# Minibinder mutations at the interface with a GGDEF domain-containing protein

The starting design is an 89-residue helical minibinder set against a GGDEF domain-containing protein from Nitrobacteraceae, of which the target sequence may be a single domain.

Target: MNDLHTWLSQQHHGLRTFRTFQQKLETLGRDDPAQRGLCRLLSGLVGSYVEAFDEAPLPVEVADGAYHRLLTLVASIDLNADADRRIADINRVAESRLWQ

Starting design: SYNILISLIEELLKVMRQRGYDKDELYIRLESSYNEFISAIANGEEVVVILDKLDFYARSIYAKYTDPEIVRLAKETYKVASKHVEELD

Computed backbone of the complex, before any changes:
Amino acid sequence: MNDLHTWLSQQHHGLRTFRTFQQKLETLGRDDPAQRGLCRLLSGLVGSYVEAFDEAPLPVEVADGAYHRLLTLVASIDLNADADRRIADINRVAESRLWQ
Amino acid sequence: SYNILISLIEELLKVMRQRGYDKDELYIRLESSYNEFISAIANGEEVVVILDKLDFYARSIYAKYTDPEIVRLAKETYKVASKHVEELD
């Protein structure tokens, strides 16, 4: 997950960044069973944003907000924490939305 | 071939200048990304990230402006740019 955060932090905020992030999540979940559930949740979160704006106008502030929310959310995940924290991280991802 | 996309962006920039929007940040960003695109084609450089910028700024122009010609050109621009991004990915 740290490598994905680093990659994401270097990207411009277009829809391709979010689509590419989904592809990277799919690869990570396929290659690492320990992160598979988290990757699936994050992929769903990002996918709902991409679908909402695929054929729609995209105000700069919406795109910047979605990018920073995703970046903050990914940075907040601690895979080395105890089980209670890991469950809380998963639930926080599940409750999250990248746009208003 | 990027000829349709180039024509759309050139016309969009032209119309925005005619309407007095050439000081707006979105105009400046689109123009800068367009110049980067032309340079990348001329130098044989990879264009997918630049195409995504063109898509992004065109969608933002579509969201911001109400002028019918700007709205039409911006919509057509991001549809074409998005298609080129998909073809390269």
């Amino acid at each position: 997950m740290n490598d994905l955060h680093t990659w994401l932090s270097q990207q411009h905020h277009g829809l391709r960044t979010f689509r590419t992030f989904q592809q990277k999540l799919e690869t990570l979940g396929r290659d690492d069973p320990a992160q598979r559930g988290l990757c699936r949740l994050l992929s769903g979160l990002v996918g709902s944003y991409v679908e909402a704006f695929d054929e729609a106008p995209l105000p700069v502030e919406v795109a910047d907000g979605a990018y920073h929310r995703l970046l903050t959310l990914v940075a907040s995940i601690d895979l080395n924490a105890d089980a209670d924290r890991r469950i809380a991280d998963i639930n926080r991802v599940a409750e999250s939305r990248l746009w208003q | 071939s990027y000829n349709i996309l180039i024509s759309l962006i050139e016309e969009l920039l032209k119309v925005m200048r005619q309407r007095g929007y050439d000081k707006d940040e979105l105009y400046i960003r689109l123009e800068s990304s367009y110049n980067e695109f032309i340079s990348a084609i001329a130098n044989g450089e990879e264009v997918v990230v630049i195409l995504d910028k063109l898509d992004f700024y065109a969608r933002s122009i579509y969201a911001k402006y109400t002028d019918p010609e700007i709205v039409r050109l911006a919509k057509e621009t991001y549809k074409v740019a998005s298609k080129h991004v998909e073809e390269l990915d």

Binder helix 3 lies across two stretches of the target, H12 to R16 and F53 to A63, with binder R59 hydrogen-bonding to the backbone of the second. Helix 4 and the C-terminal residue add contacts with target E55 and R16. All structures and effects described here are computed predictions, plausible but untested by experiment.

Each mutant is made from and compared with the working design, the best so far. Mutated positions are always the binder's.

## A63->Y

A63, in helix 3, rests against target P57 and P59. The predicted verdict on A63->Y is that binding worsens. The model cannot place this mutant reliably, perhaps because the prolines leave little room for a ring. Alanine stays.

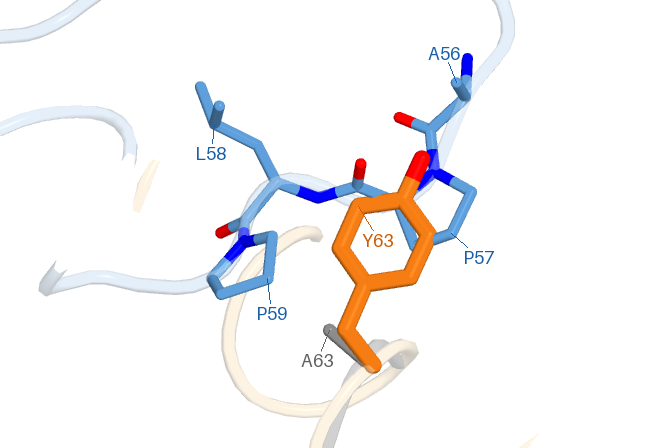
A63->Y laid onto the earlier pose near target P57 and P59, with the old side chain gray, the new one orange and target residues blue. These views use one predicted model apiece and draw its polar contacts as dashes; the text counts only contacts that most of the models share.

## L26->I + F56->L

L26, in helix 2, only grazes target V60, whereas F56, in helix 3, contacts target H12, H13, G14, L58, V60 and A63. In silico, the pair should raise affinity greatly, and both mutations enter the working design.

I26 remains peripheral, and L56 keeps target L58 and A63. Binder D52, Y57 and R59 gain contacts with target G14, V60 and P57, respectively, while binder S60 loses a hydrogen bond to target L58 and binder A63 leaves P57. The smaller leucine may let the helix settle better, although neither mutation is tested alone.

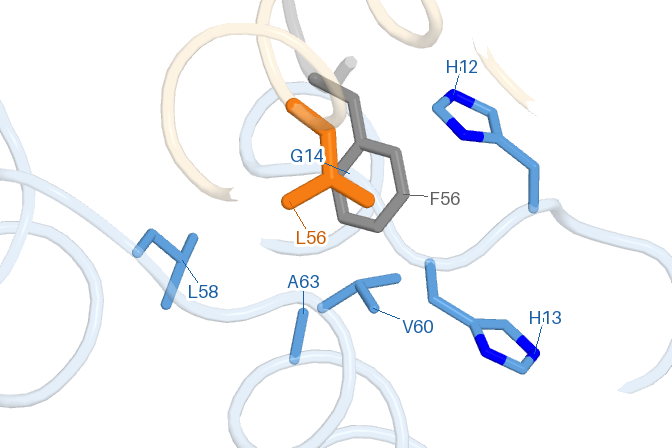
F56->L among target H12, H13, G14, L58, V60 and A63.

## L56->I

L56 lies against target L58 and A63. By the model's reckoning, L56->I makes a weaker binder than the working design, so leucine stays. Isoleucine keeps both partners and adds target G14, so the contacts do not explain the loss. Its beta-branched shape may suit the helix less well.

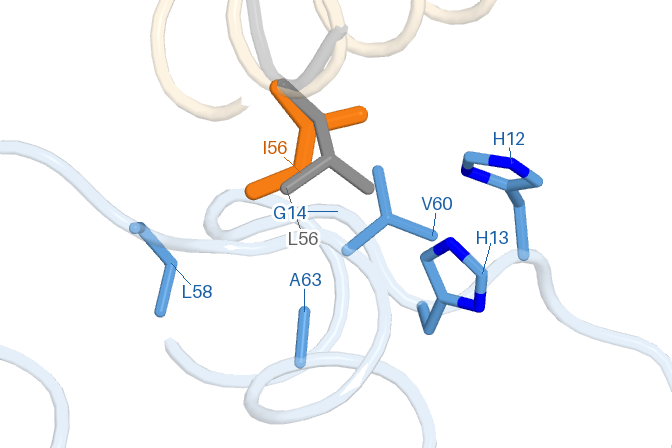
L56->I beside target G14, L58 and A63.

## I26->M + D52->P

I26 brushes target V60, while D52, in helix 3, touches target G14 and R16 and hydrogen-bonds to the R16 backbone. With both mutations included, the binder is expected to fall far short of the working design, and neither is kept. No dependable pose emerges. Proline cannot supply aspartate's hydrogen bond and probably distorts helix 3, though methionine may contribute too.

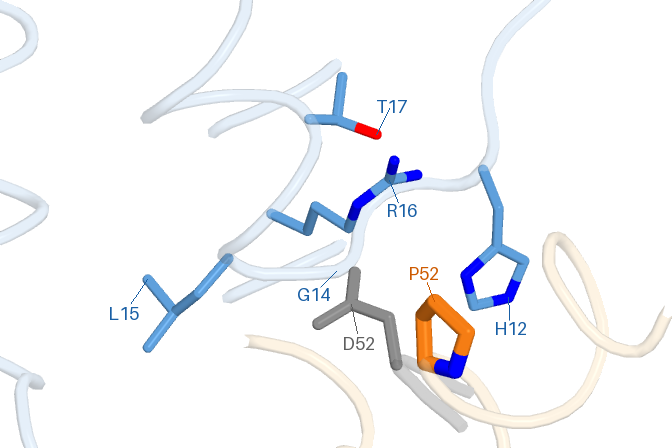
D52->P near target G14, L15 and R16.

## L56->M

This mutation puts a longer, unbranched chain in place of the leucine touching target L58 and A63. The computed verdict is much worse binding, and leucine is retained. Methionine exchanges those partners for target H12, H13 and V60, while binder R59 loses target P57 and binder E86 approaches the like-charged target D54. The flexible chain seems to seat the binder less favorably.

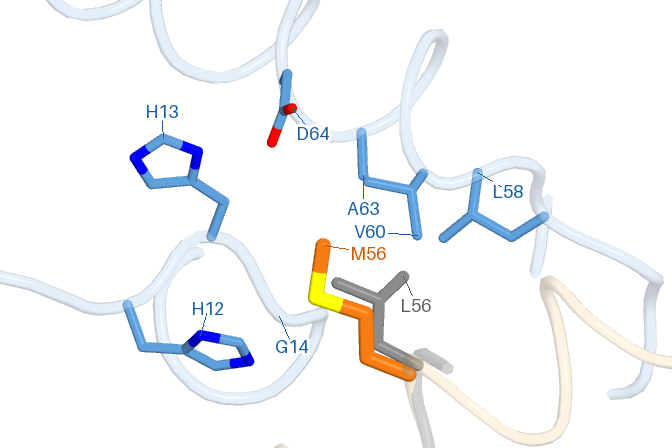
L56->M among target H12, H13, L58, V60 and A63.

## Y78->F

Y78, in helix 4, makes only glancing contact with target E55, A56 and P57. In silico, Y78->F should raise affinity, and it is carried forward. The ring now rests on target E55, although binder R59 loses contact with target P57. Removing the hydroxyl plausibly lets the ring approach the loop without the cost of burying a polar group.

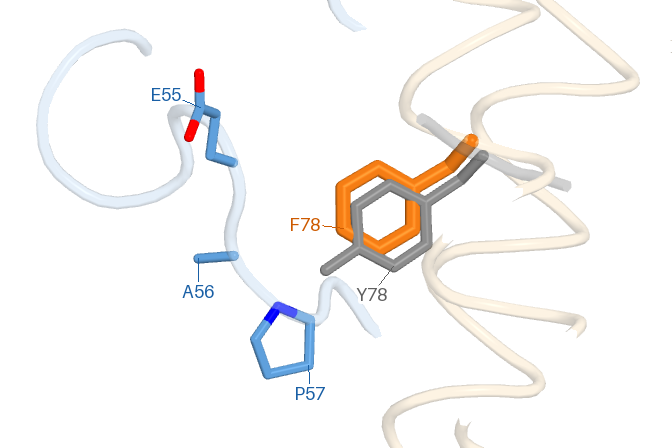
Y78->F beside target E55, A56 and P57.

## D89->W

D89, the binder's last residue, lies against target R16 and forms a salt bridge with it. By the model's reckoning, the D89->W mutant is a far weaker binder, so aspartate stays. Tryptophan reaches target R16, R19 and Q23, but this broader contact apparently cannot replace a negative charge beside an arginine-rich patch.

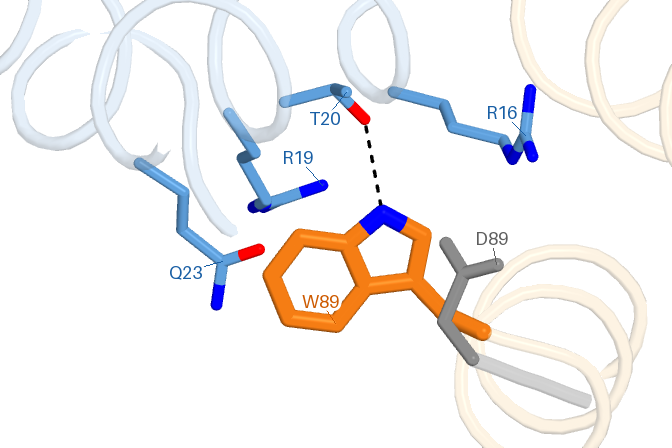
D89->W near target R16, R19 and Q23.

## R59->Y + D89->W

R59 touches target L15 and L58, hydrogen-bonds to the backbone of target F53 and A56, and shares a main-chain hydrogen bond with L58. D89 pairs with target R16. With both replaced, the binder is predicted to underperform the working design severely, and the pair is dropped.

The model finds no reliable pose. Tyrosine is unlikely to reproduce arginine's hydrogen bonds, but D89->W is already very damaging alone, so the share due to R59->Y is unknown.

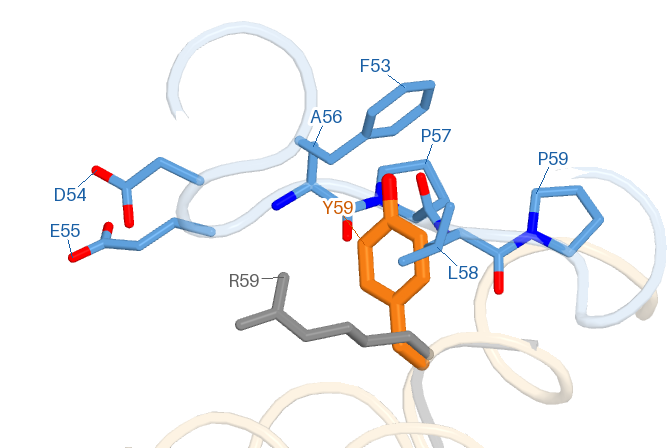
R59->Y laid onto the earlier pose beside target F53 through P59.

## K53->T + S60->L

In helix 3, K53 touches target H12, while S60 sits against target P59 and V60 and hydrogen-bonds with the backbone of L58 and V60. The modelled verdict is sharply worsened binding, and both mutations are discarded. The binder adopts a different pose, with T53 grazing target L41 and L60 meeting target R86, I87 and I90. Leucine may not fit serine's snug polar site, though its effect is not isolated.

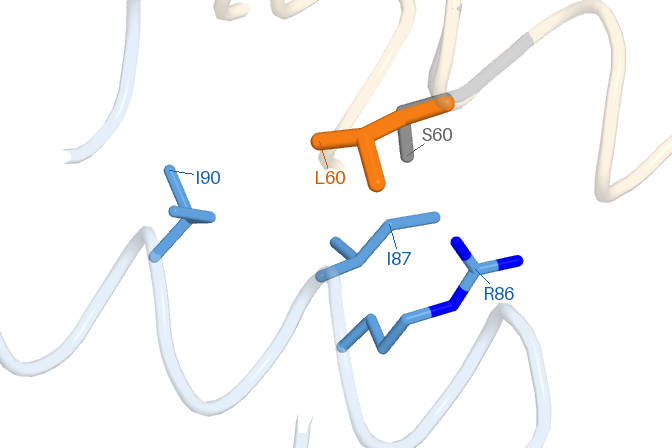
S60->L near target R86, I87 and I90, with the old binder laid onto the new pose.

## A63->F

The methyl group of binder A63 contacts target P57 and P59. In silico, A63->F should lower affinity greatly, so alanine remains. Phenylalanine touches the same prolines and binder L56 gains target H13, leaving no obvious cause in the contacts. Together with A63->Y, the result suggests that aromatic rings are too bulky here.

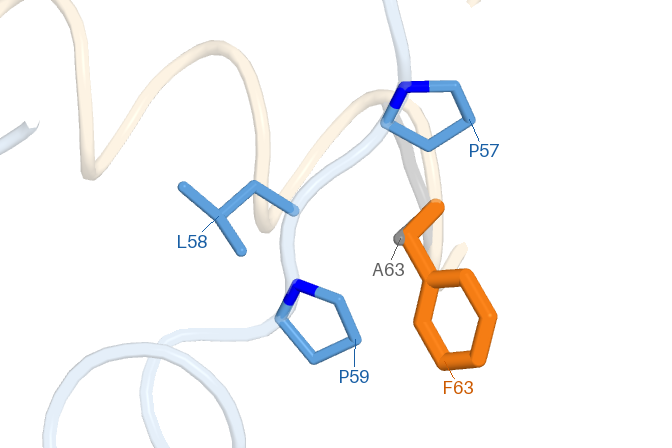
A63->F against target P57, L58 and P59.

## S60->R

S60 nestles against target P59 and V60, bonding to the V60 backbone through its hydroxyl and to target L58 through its main chain. By the model's reckoning, S60->R gives a far weaker binder and is not adopted. Its placement is uncertain, but a long, charged chain probably prevents the close approach that serine allows.

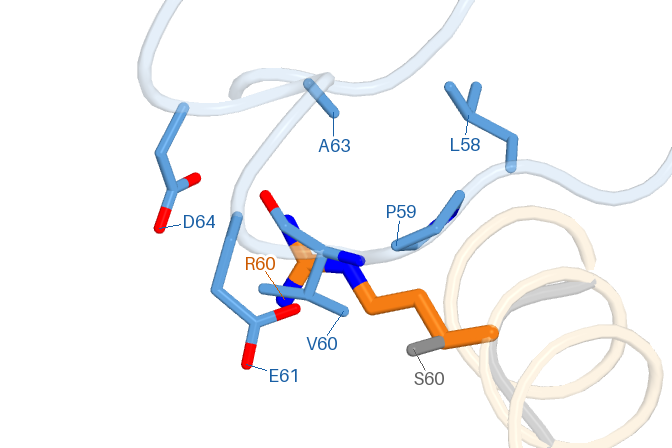
S60->R laid onto the earlier pose near target L58, P59 and V60.

## E86->K

E86, in helix 4, has no steady target contact in the working design, although it lies near target D54 in the starting one. With E86->K included, the binder is expected to outbind the working design, and the mutation is kept. Lysine forms a salt bridge with target D54, and binder R59 regains target P57. The new attraction appears to outweigh any repulsion from nearby target R19.

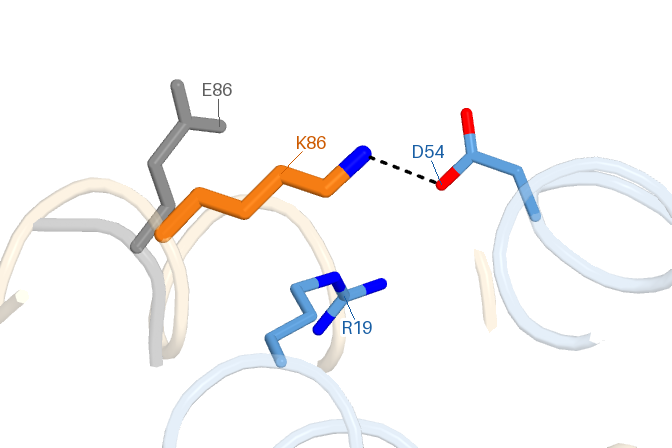
E86->K with target R19 and D54.

## L56->H

L56 now touches target H12, L58, V60 and A63. The predicted verdict on L56->H is that binding holds about steady, and leucine stays. Histidine contacts target H12, G14 and V60, while binder R59 loses target P57. Given the isoleucine and methionine results, shape may matter more than hydrophobicity in this partly polar site.

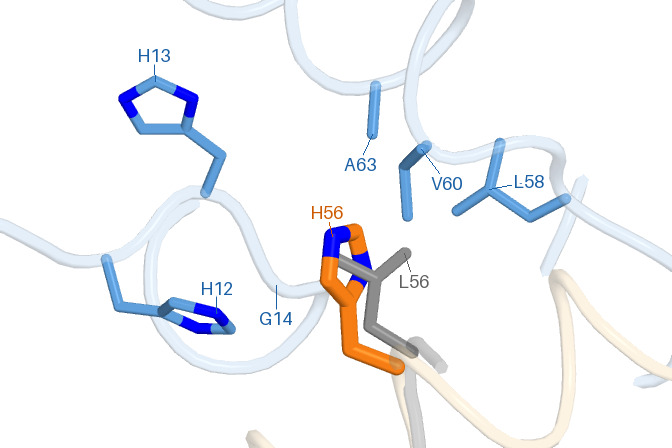
L56->H among target H12, G14, L58 and V60.

## D52->W + Y62->N

D52 contacts target G14 and R16 and bonds to the R16 backbone, while Y62, in helix 3, leans on target P57. In silico, the pair should reduce affinity greatly, and it is not retained.

W52 touches target H12 and R16 without the hydrogen bond, and N62 still meets P57. Despite added packing by binder A63 and F78, binder V48 loses target R16, and R59 loses target L15 and its bond to the D54 backbone. Tryptophan's bulk may dislodge these neighbors, but the two mutations cannot be separated.

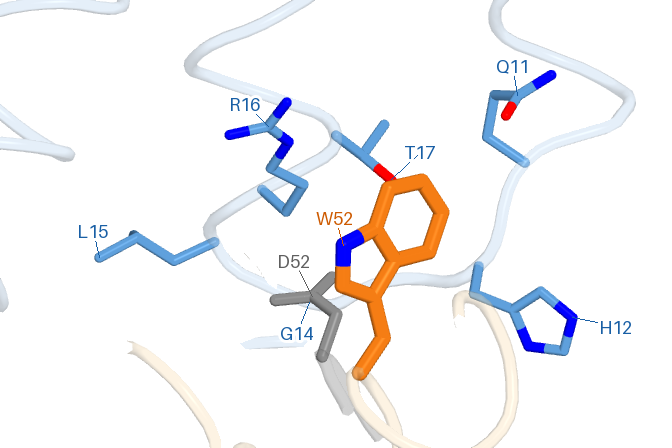
D52->W near target H12, G14 and R16.

## Y57->F + Y62->A

Y57, in helix 3, hydrogen-bonds to target H12 and touches V60, and Y62 contacts target P57. By the model's reckoning, this mutant is a stronger binder, and it becomes the working design.

F57 gives up the hydrogen bond but keeps V60, and A62 still reaches P57. Binder F78 gains target A56 and P57, while target H12 trades binder L56 for D52. Trimming position 62 may make room for F78, although either mutation could account for the gain.

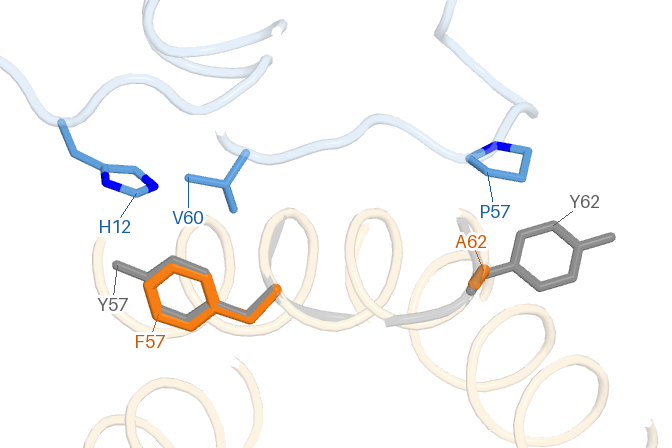
Y57->F + Y62->A with target H12, P57 and V60.

## S60->W

S60 holds the target backbone at L58 and V60 and lies against P59 and V60. With S60->W in place, the binder is predicted to underperform the working design, so serine stays. Tryptophan touches only V60 and makes neither hydrogen bond, while binder L56 shifts from target L58 and V60 toward H12 and G14. Bulk here probably pushes the loop away.

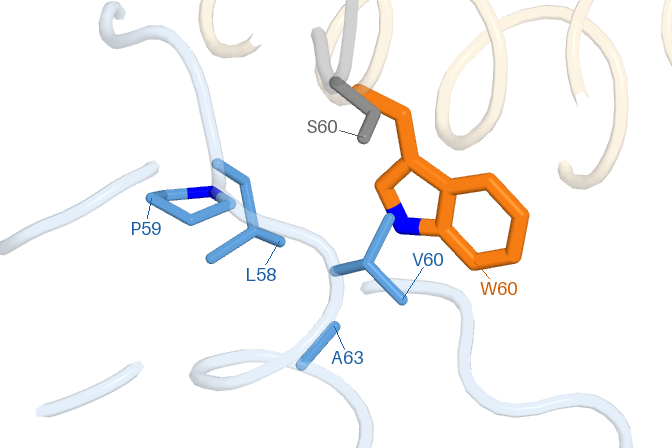
S60->W beside target L58, P59 and V60.

## F78->N

F78 covers target E55, A56 and P57. The computed verdict on F78->N is much poorer binding, and phenylalanine is retained. Asparagine makes no lasting target contact, and binder R59 loses target L15. A short amide seems unable to replace the ring's broad packing surface.

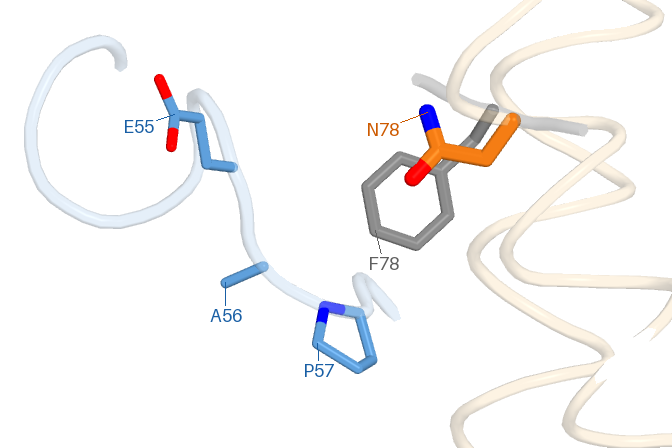
F78->N beside target E55, A56 and P57.

## K53->R

K53 lies against target H12. In silico, K53->R should leave affinity essentially unchanged, and lysine stays. Arginine makes the same contact, suggesting that either long, basic side chain serves.

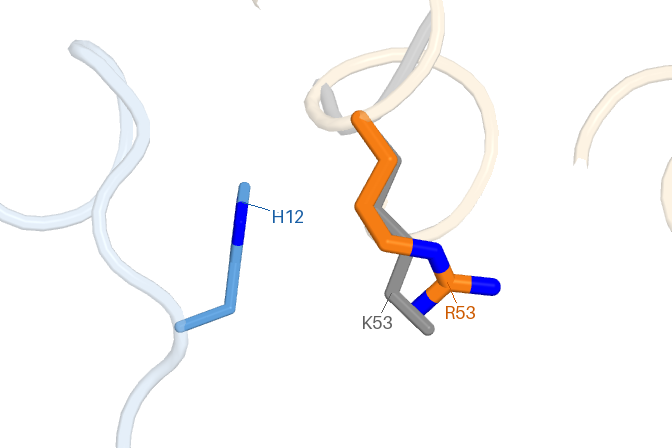
K53->R next to target H12.

## The final design and what the target favors

The best design overall carries L26->I + F56->L + Y57->F + Y62->A + Y78->F + E86->K. It is predicted to bind far better than the start, through a confidently modelled interface.

Final design: SYNILISLIEELLKVMRQRGYDKDEIYIRLESSYNEFISAIANGEEVVVILDKLDLFARSIAAKYTDPEIVRLAKETFKVASKHVKELD

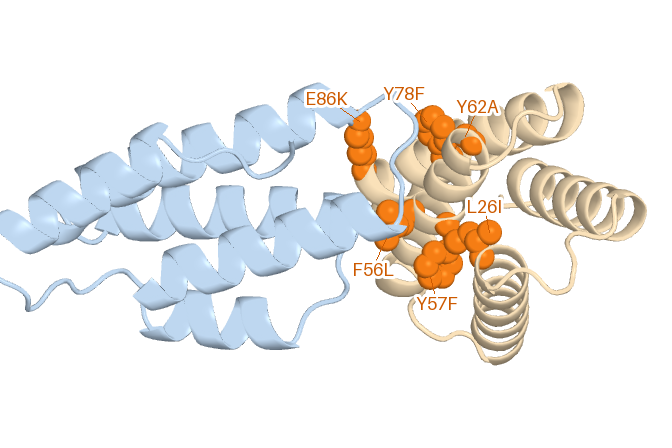
The final complex, with the target pale blue, the binder pale orange and side chains that differ from the start as orange spheres.

The predictions favor a binder whose helix 3 hydrogen-bonds to exposed target backbone: D52 to target R16, R59 to target F53, D54, A56 and L58, and S60 to target L58 and V60. Around these anchors they favor compact packing, with leucine at binder position 56 (histidine does about as well) and alanine at 63. Phenylalanine at 57 and alanine at 62 are supported as a pair, and 53 accepts lysine or arginine. Beyond helix 3, they favor phenylalanine at 78 against target E55 to P57, a positive charge at 86 facing target D54, and a negative charge at 89 facing target R16.

The predictions disfavor bulky residues at binder positions 60 and 63, isoleucine or methionine at 56, asparagine at 78 and tryptophan at 89. Replacing D52 or R59 also looks risky, although that evidence comes only from double mutants.